Designing a minibinder against a CinA family protein

The only tryptophan in this target, a CinA family protein from a Bacteroidaceae bacterium, sits on a strand at the site considered here. The binder is a 77-residue miniprotein. All structures and effects on binding below are computed rather than measured, so they could be mistaken.

Target sequence, possibly one domain of the protein: MDKTITNKSVSIIAELIGRGVSIATAESCTGGGVAAALTSVSGSSAVVKGGIVAYATEVKSKVLHVSRETLDTQGVVSEATVLAMAKGAIKVLGSDIVVATSGVTGPTGGTEENPVCTVWIAVVNRKGEAKTLRFRDIDRGRQKNTRNAVLNALKLLDVFLKKHKN

Starting binder: QIINVRAKLADFGGDEEEVLEVFFSIVAKQPEDLEMEIEQNENGTYVSLRYSAEALEDLRGMLDEEEREYLERLVGQ

Backbone model:
Amino acid sequence: MDKTITNKSVSIIAELIGRGVSIATAESCTGGGVAAALTSVSGSSAVVKGGIVAYATEVKSKVLHVSRETLDTQGVVSEATVLAMAKGAIKVLGSDIVVATSGVTGPTGGTEENPVCTVWIAVVNRKGEAKTLRFRDIDRGRQKNTRNAVLNALKLLDVFLKKHKN
Amino acid sequence: QIINVRAKLADFGGDEEEVLEVFFSIVAKQPEDLEMEIEQNENGTYVSLRYSAEALEDLRGMLDEEEREYLERLVGQ
Repeated sequence: MDKTITNKSVSIIAELIGRGVSIATAESCTGGGVAAALTSVSGSSAVVKGGIVAYATEVKSKVLHVSRETLDTQGVVSEATVLAMAKGAIKVLGSDIVVATSGVTGPTGGTEENPVCTVWIAVVNRKGEAKTLRFRDIDRGRQKNTRNAVLNALKLLDVFLKKHKN
Repeated sequence: QIINVRAKLADFGGDEEEVLEVFFSIVAKQPEDLEMEIEQNENGTYVSLRYSAEALEDLRGMLDEEEREYLERLVGQ
């Protein structure tokens, strides 16, 4: 695993353990890579509840309860969808925080509105505080694109924890 | 009343990774009715902001001095 991802994951897990705060993931384009980064840290089972890989659109609606209206009108790669995924995972998994990802890592699946390497990231806590980021990158190949999406999700999570102490 | 601005991180001077860290910190403070985007392409790294005057004013009130300086340079594009 990439050293930068590992270092960020260690820092995040240590912070969560120190606060007694639980986390889960709701992942699409990252395919479980955010959860894998977090669970790679020794002691992470104290704070990581789990994750949902909602890769298919049906899983977003049936498991994470993203409304069909949101999926039909905003699409799977949107701020509304990634927020709904995060909020759904809080309800299903009962964590204090969720980080969610939805996007296109390529080589195919891009659109004019959401070209390859467009990724939405959300971090939401149980209190309803939420931050989102739309990230676009150069296509560096599927594996590197996925790795960069994981890293950016961890970066947003890290700054969210620093600004939202509960 | 929605304004869109875009700036290249290299135009802020100094270390681009440090500039990017400042924009990540701003993202962590942004209100729901304001949208930031970070784009990396062959020409460099860009930050974009889609906002109303009201949302921008709310964000200004949440920022420290360094964050505000970078935000003001971005919106002055």

Each round makes replacements in the reference, meaning the best design so far. At first that is the starting binder, which has no reliably modelled position on the target.

Round 1. Glu42Phe: a worse binder, by prediction. This swaps an acid in a binder loop for an aromatic ring. Neither version docks convincingly, so there are no trustworthy contacts to explain the drop. The starting design stays the reference.

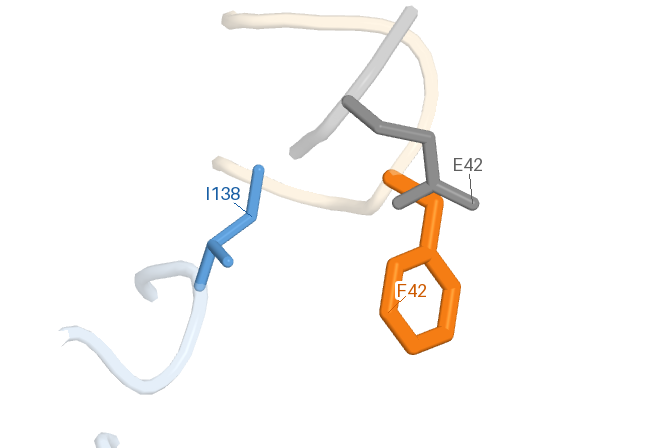
Glu42Phe near the target's Ile138, with the old side chain gray, the new one orange and target residues blue. Each close-up shows one of several predicted models, with close polar atoms joined by dashes; only those that persist from model to model count as bonds in the text.

Round 2. Judged against the reference, Lys29Phe confers diminished predicted binding. The binder's first helix loses a positive charge and gains a bulky hydrophobic group. Docking is uncertain before and after, leaving the cause open, and the replacement is dropped.

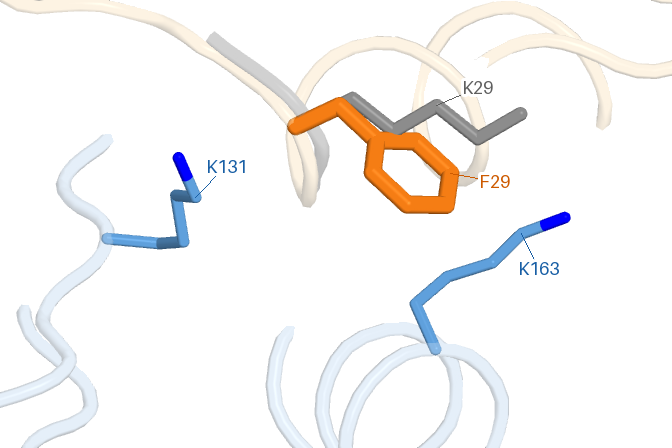
Lys29Phe with the target's Lys131 and Lys163.

Round 3. Against this target, Val27Ala/Gln40Glu makes for a worse binder in the model. One replacement trims a side chain on the first helix, and the other puts an acid on the second strand. With still no dependable pose, I can't blame either, and neither is kept.

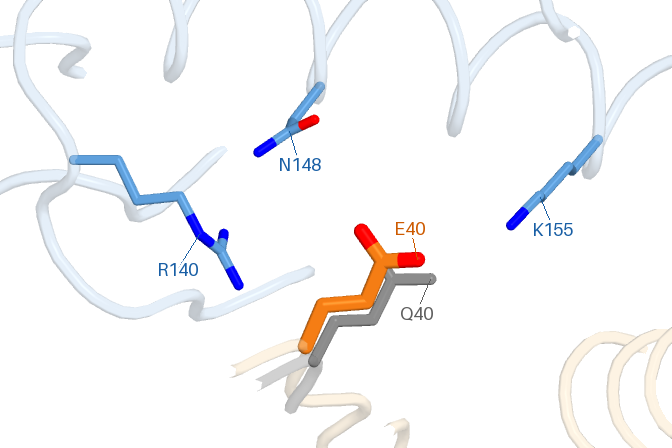
Gln40Glu with the target's Arg140, Asn148 and Lys155, the old binder overlaid on the new pose.

Round 4. If Met36Gln/Glu67Val is made, binding is predicted to be poorer. The second strand becomes more polar and the third helix loses an acid. The binder again finds no settled position, so contacts offer no explanation. The reference is unchanged.

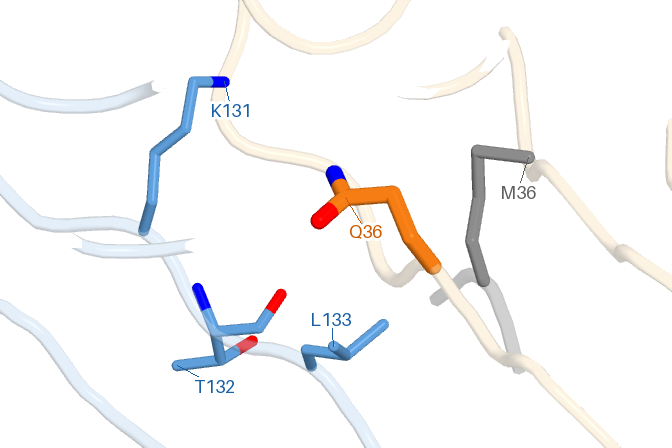
Met36Gln with the target's Lys131, Thr132 and Leu133.

Round 5. Glu35Lys: a better binder, as modelled. Where there was no credible pose, there is now one in which Lys35, on the binder's second strand, forms a salt bridge with the target's Glu79. The original glutamate would presumably repel that acid, so reversing the charge plausibly helps locate the strand. This single replacement gives the new reference.

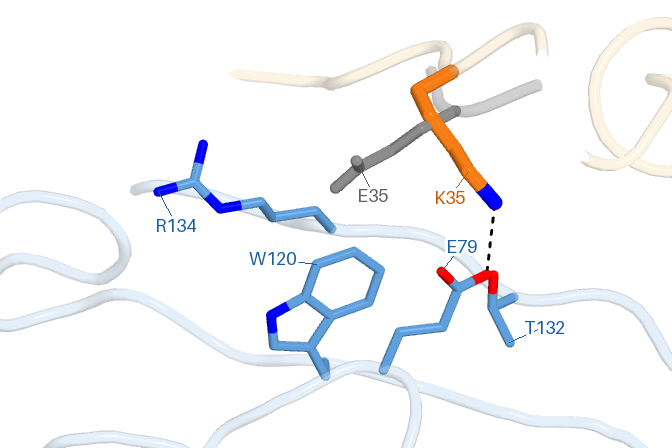
Glu35Lys with the target's Glu79, Trp120, Thr132 and Arg134.

Round 6. Compared with the reference, Leu20Trp/Ser25Asn confers greatly diminished predicted binding. Both positions lie on the first helix, where Leu20 only grazes the target's Lys155 and Ser25 grazes its Val159. Afterwards the binder no longer docks reliably. The large indole may be hard to accommodate, but its effect can't be separated from the asparagine's. Both are discarded.

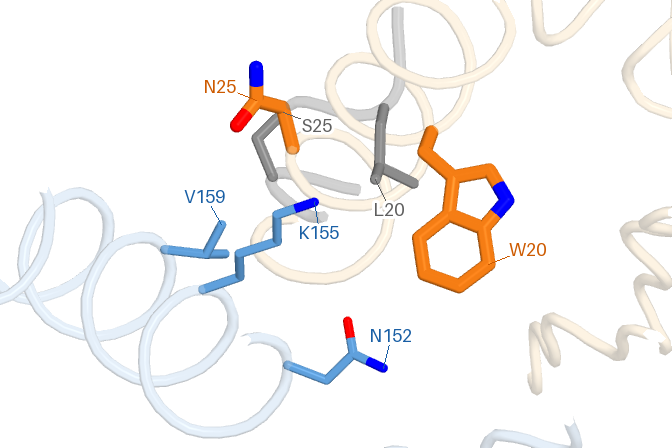
Leu20Trp/Ser25Asn with the target's Asn152, Lys155 and Val159.

Round 7. Ser25Ile/Glu37Trp makes for a much worse predicted binder. In the reference, Glu37 on the second strand lies against the target's Arg134 and forms a salt bridge with it, while Ser25 just brushes Val159. The variant has no dependable pose. Tryptophan can't supply that charge pairing, a likely cost, although Ile25 may contribute too. Neither is carried forward.

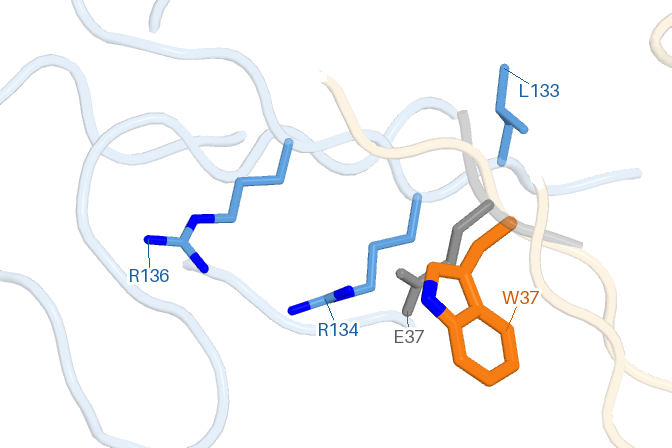
Glu37Trp with the target's Leu133, Arg134 and Arg136.

Round 8. With Ser25Gln/Gln40Val, binding is expected to be better. In place of serine's slight contact with the target's Val159, the longer Gln25 reaches its Lys163. Position 40 keeps its backbone hydrogen bond with the target's Arg136, but its side-chain contact moves from Phe135 to Asp137 and Ile138. Valine favors strands and is a natural neighbor for isoleucine, which may help. The binder's Phe24 also loses contact with the target's Asn152. The pair shares the credit and becomes the reference.

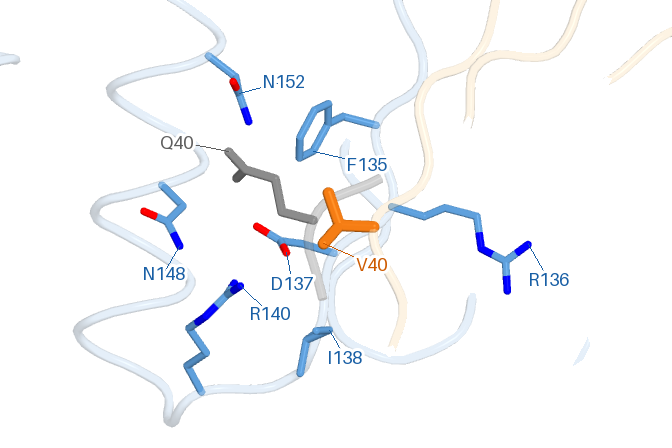
Gln40Val with the target's Phe135, Arg136, Asp137, Ile138, Arg140, Asn148 and Asn152.

Round 9. Asn41Arg: a worse binder, according to the prediction. Either side chain at this second-strand position makes only glancing contact with the target's Ile138, and the binder's Val40 even gains contact with the target's Phe135. The contacts don't account for the decline. Asn41 stays.

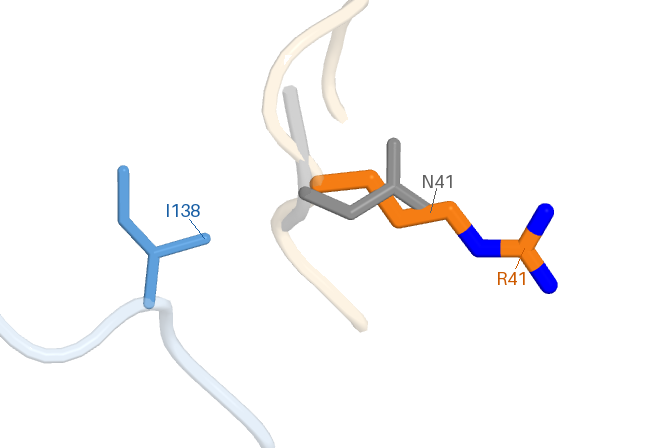
Asn41Arg beside the target's Ile138.

Round 10. Judged against the reference, Lys29Leu/Glu37Asp confers greatly improved predicted binding. The binder's Lys29 sits against the target's Lys163, putting two positive charges close together, and leucine keeps the contact without the repulsion. The shorter Asp37 preserves both the packing and the salt bridge with the target's Arg134. Elsewhere, the binder's Phe24 and Val40 both gain contact with Phe135, and its Ala28 gains a backbone hydrogen bond to His164.

Charge relief is a tempting explanation, but neither replacement is tested alone. Phenylalanine also removes that charge and does not help in round 2, so side-chain shape or the rest of the binder probably matters too. This pair goes into the reference.

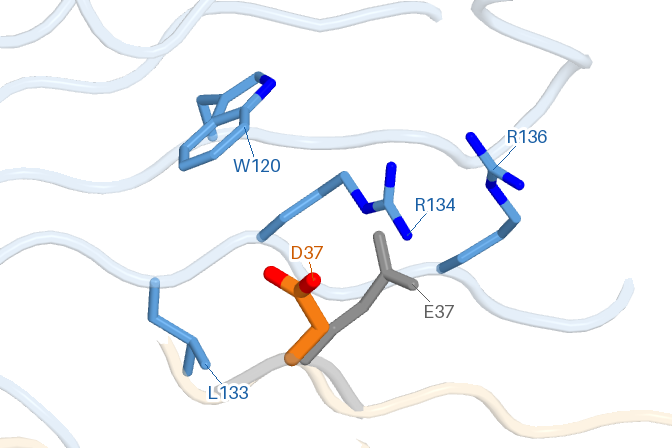
Glu37Asp with the target's Trp120, Leu133, Arg134 and Arg136.

Round 11. Against the target, Glu39Gln/Glu67Arg makes for a far worse binder in the model. Beforehand, Glu39 on the second strand rests against the target's Arg136, and Glu67 on the third helix forms a salt bridge with its Lys163. Afterwards no reliable pose remains. Two acids beside basic residues are gone and one is now positive, so an electrostatic mismatch seems likely. Both glutamates are retained.

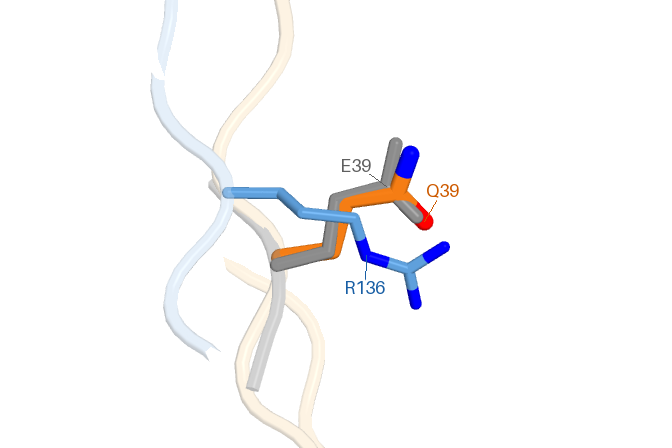
Glu39Gln beside the target's Arg136.

Round 12. If Asp37Gly/Glu39Tyr is made, binding is predicted to be much poorer. Gly37 gives up the salt bridge with the target's Arg134 and only skims that residue and Leu133. Tyr39 still lies against Arg136, though without glutamate's charge. The binder's Phe24 and Val40 both lose the target's Phe135. Lost charge pairing and a more flexible strand could each loosen the interface. The reference stands.

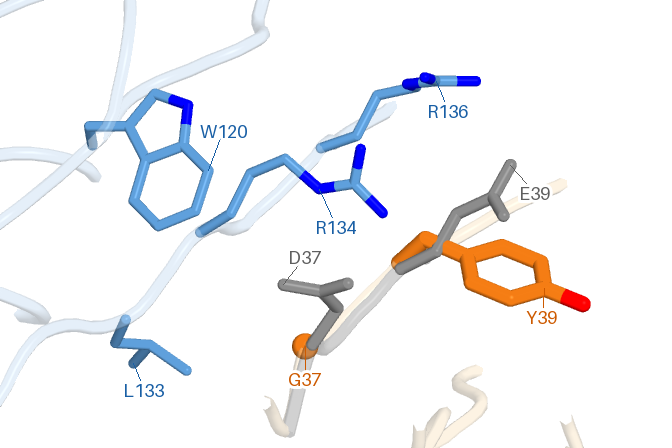
Asp37Gly/Glu39Tyr with the target's Trp120, Leu133, Arg134 and Arg136.

Round 13. Glu17Leu/Ile38Val: a far worse predicted binder. Position 17, on the first helix, has no steady target contact either way. Ile38, by contrast, nestles against the target's Leu133 and Phe135, and its backbone hydrogen bonds to those of Arg134 and Arg136, pairing the two strands. The variant adopts a different pose in which Val38 has no lasting contact. One methyl group may matter here, but an indirect effect of Leu17 can't be excluded. Neither is kept.

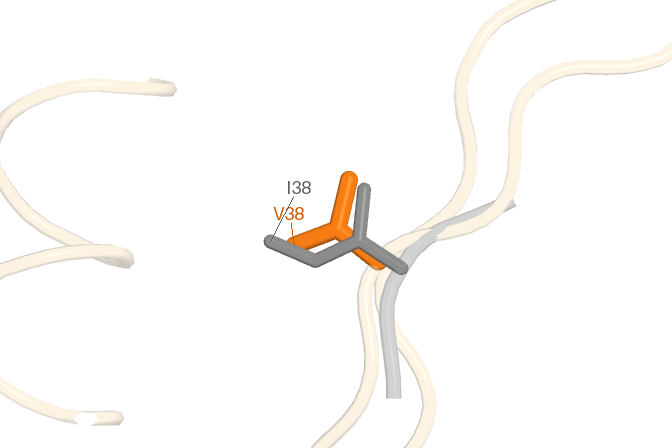
Ile38Val with the old binder overlaid on the new pose and no target residue near enough to draw.

Round 14. Relative to the reference, Ala28Ile confers sharply diminished predicted binding. Ala28, on the first helix, fits against the target's Val159 and Lys163 and makes a backbone hydrogen bond to His164. Isoleucine keeps the first two, adds Lys131, Leu156 and Phe160, and trades the His164 bond for one to Lys131. Meanwhile the binder's Phe24 loses Phe135 and its Val27 loses Leu156. I infer that the larger side chain shifts the helix, gaining local contacts at its neighbors' expense. Ala28 stays.

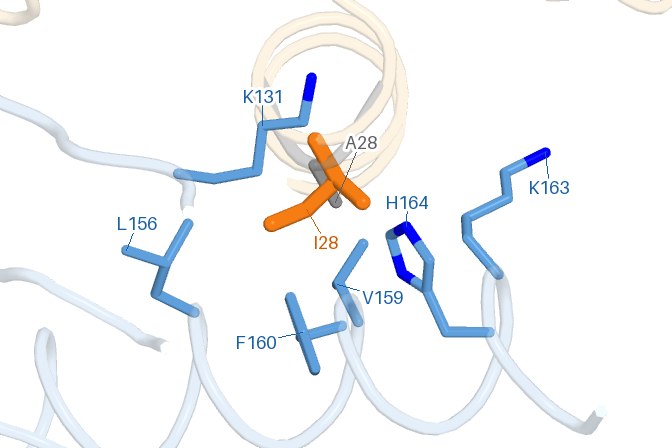
Ala28Ile with the target's Lys131, Leu156, Val159, Phe160, Lys163 and His164.

Round 15. Lys35Glu/Val40Glu makes for a much worse binder, as computed. Lys35 supplies the salt bridge to the target's Glu79, while Val40 contacts its Phe135, Asp137 and Ile138 and pairs with the Arg136 backbone. The pose changes, and neither glutamate holds a steady contact. Each would face a target acid in the old pose, so repulsion is plausible, and for position 35 that agrees with round 5. Both are discarded.

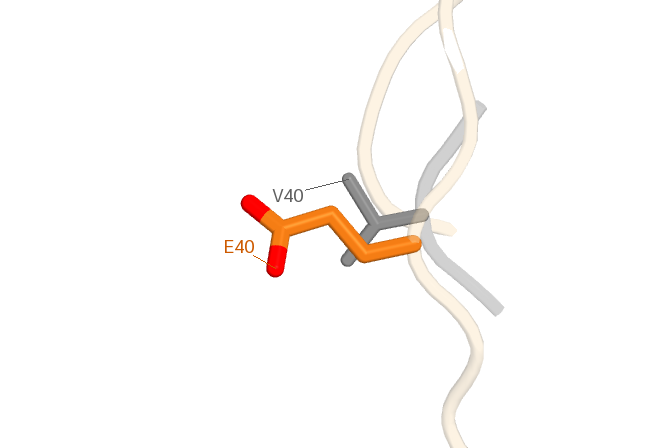
Val40Glu with the old binder overlaid on the new pose and no target residue near enough to draw.

The best design overall is the one from round 10, carrying Ser25Gln/Lys29Leu/Glu35Lys/Glu37Asp/Gln40Val. It has a confidently modelled interface and is predicted to bind far better than the start.

Final binder: QIINVRAKLADFGGDEEEVLEVFFQIVALQPEDLKMDIEVNENGTYVSLRYSAEALEDLRGMLDEEEREYLERLVGQ

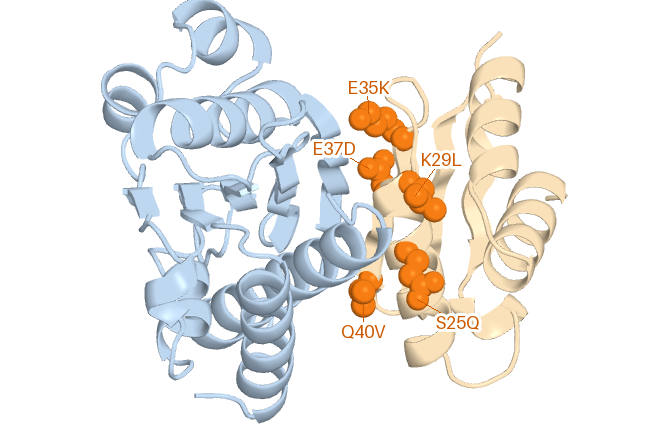
The final complex, with the target pale blue, the binder pale orange and side chains that differ from the start as orange spheres.

So what does this target want? The predictions favor a binder strand paired with the target's backbone at Arg134 and Arg136. Along it, they favor branched hydrophobic residues, Ile38 and Val40, against the target's Leu133, Phe135 and Ile138. Between and beside these come complementary charges: Lys35 for the target's Glu79, Asp37 for Arg134 and Glu39 next to Arg136.

On the binder's first helix, the favored design has hydrophobic Phe24 and Val27 against the target's Leu133 and Leu156, with Phe24 also reaching Phe135, and a small Ala28 against Val159. The target's Lys163 is met by uncharged Gln25 and Leu29 and by acidic Glu67 from the third helix. The binder's Gln30 adds hydrogen bonds to the target's Lys131 and Thr132.

The predictions argue against an acid at binder position 35 and extra bulk at 28, each supported by a single replacement. With less certainty, since the changes come in pairs, they also disfavor positive charge near the target's Lys163, removing the acids at 37 and 39, shortening Ile38 and placing an acid at 40.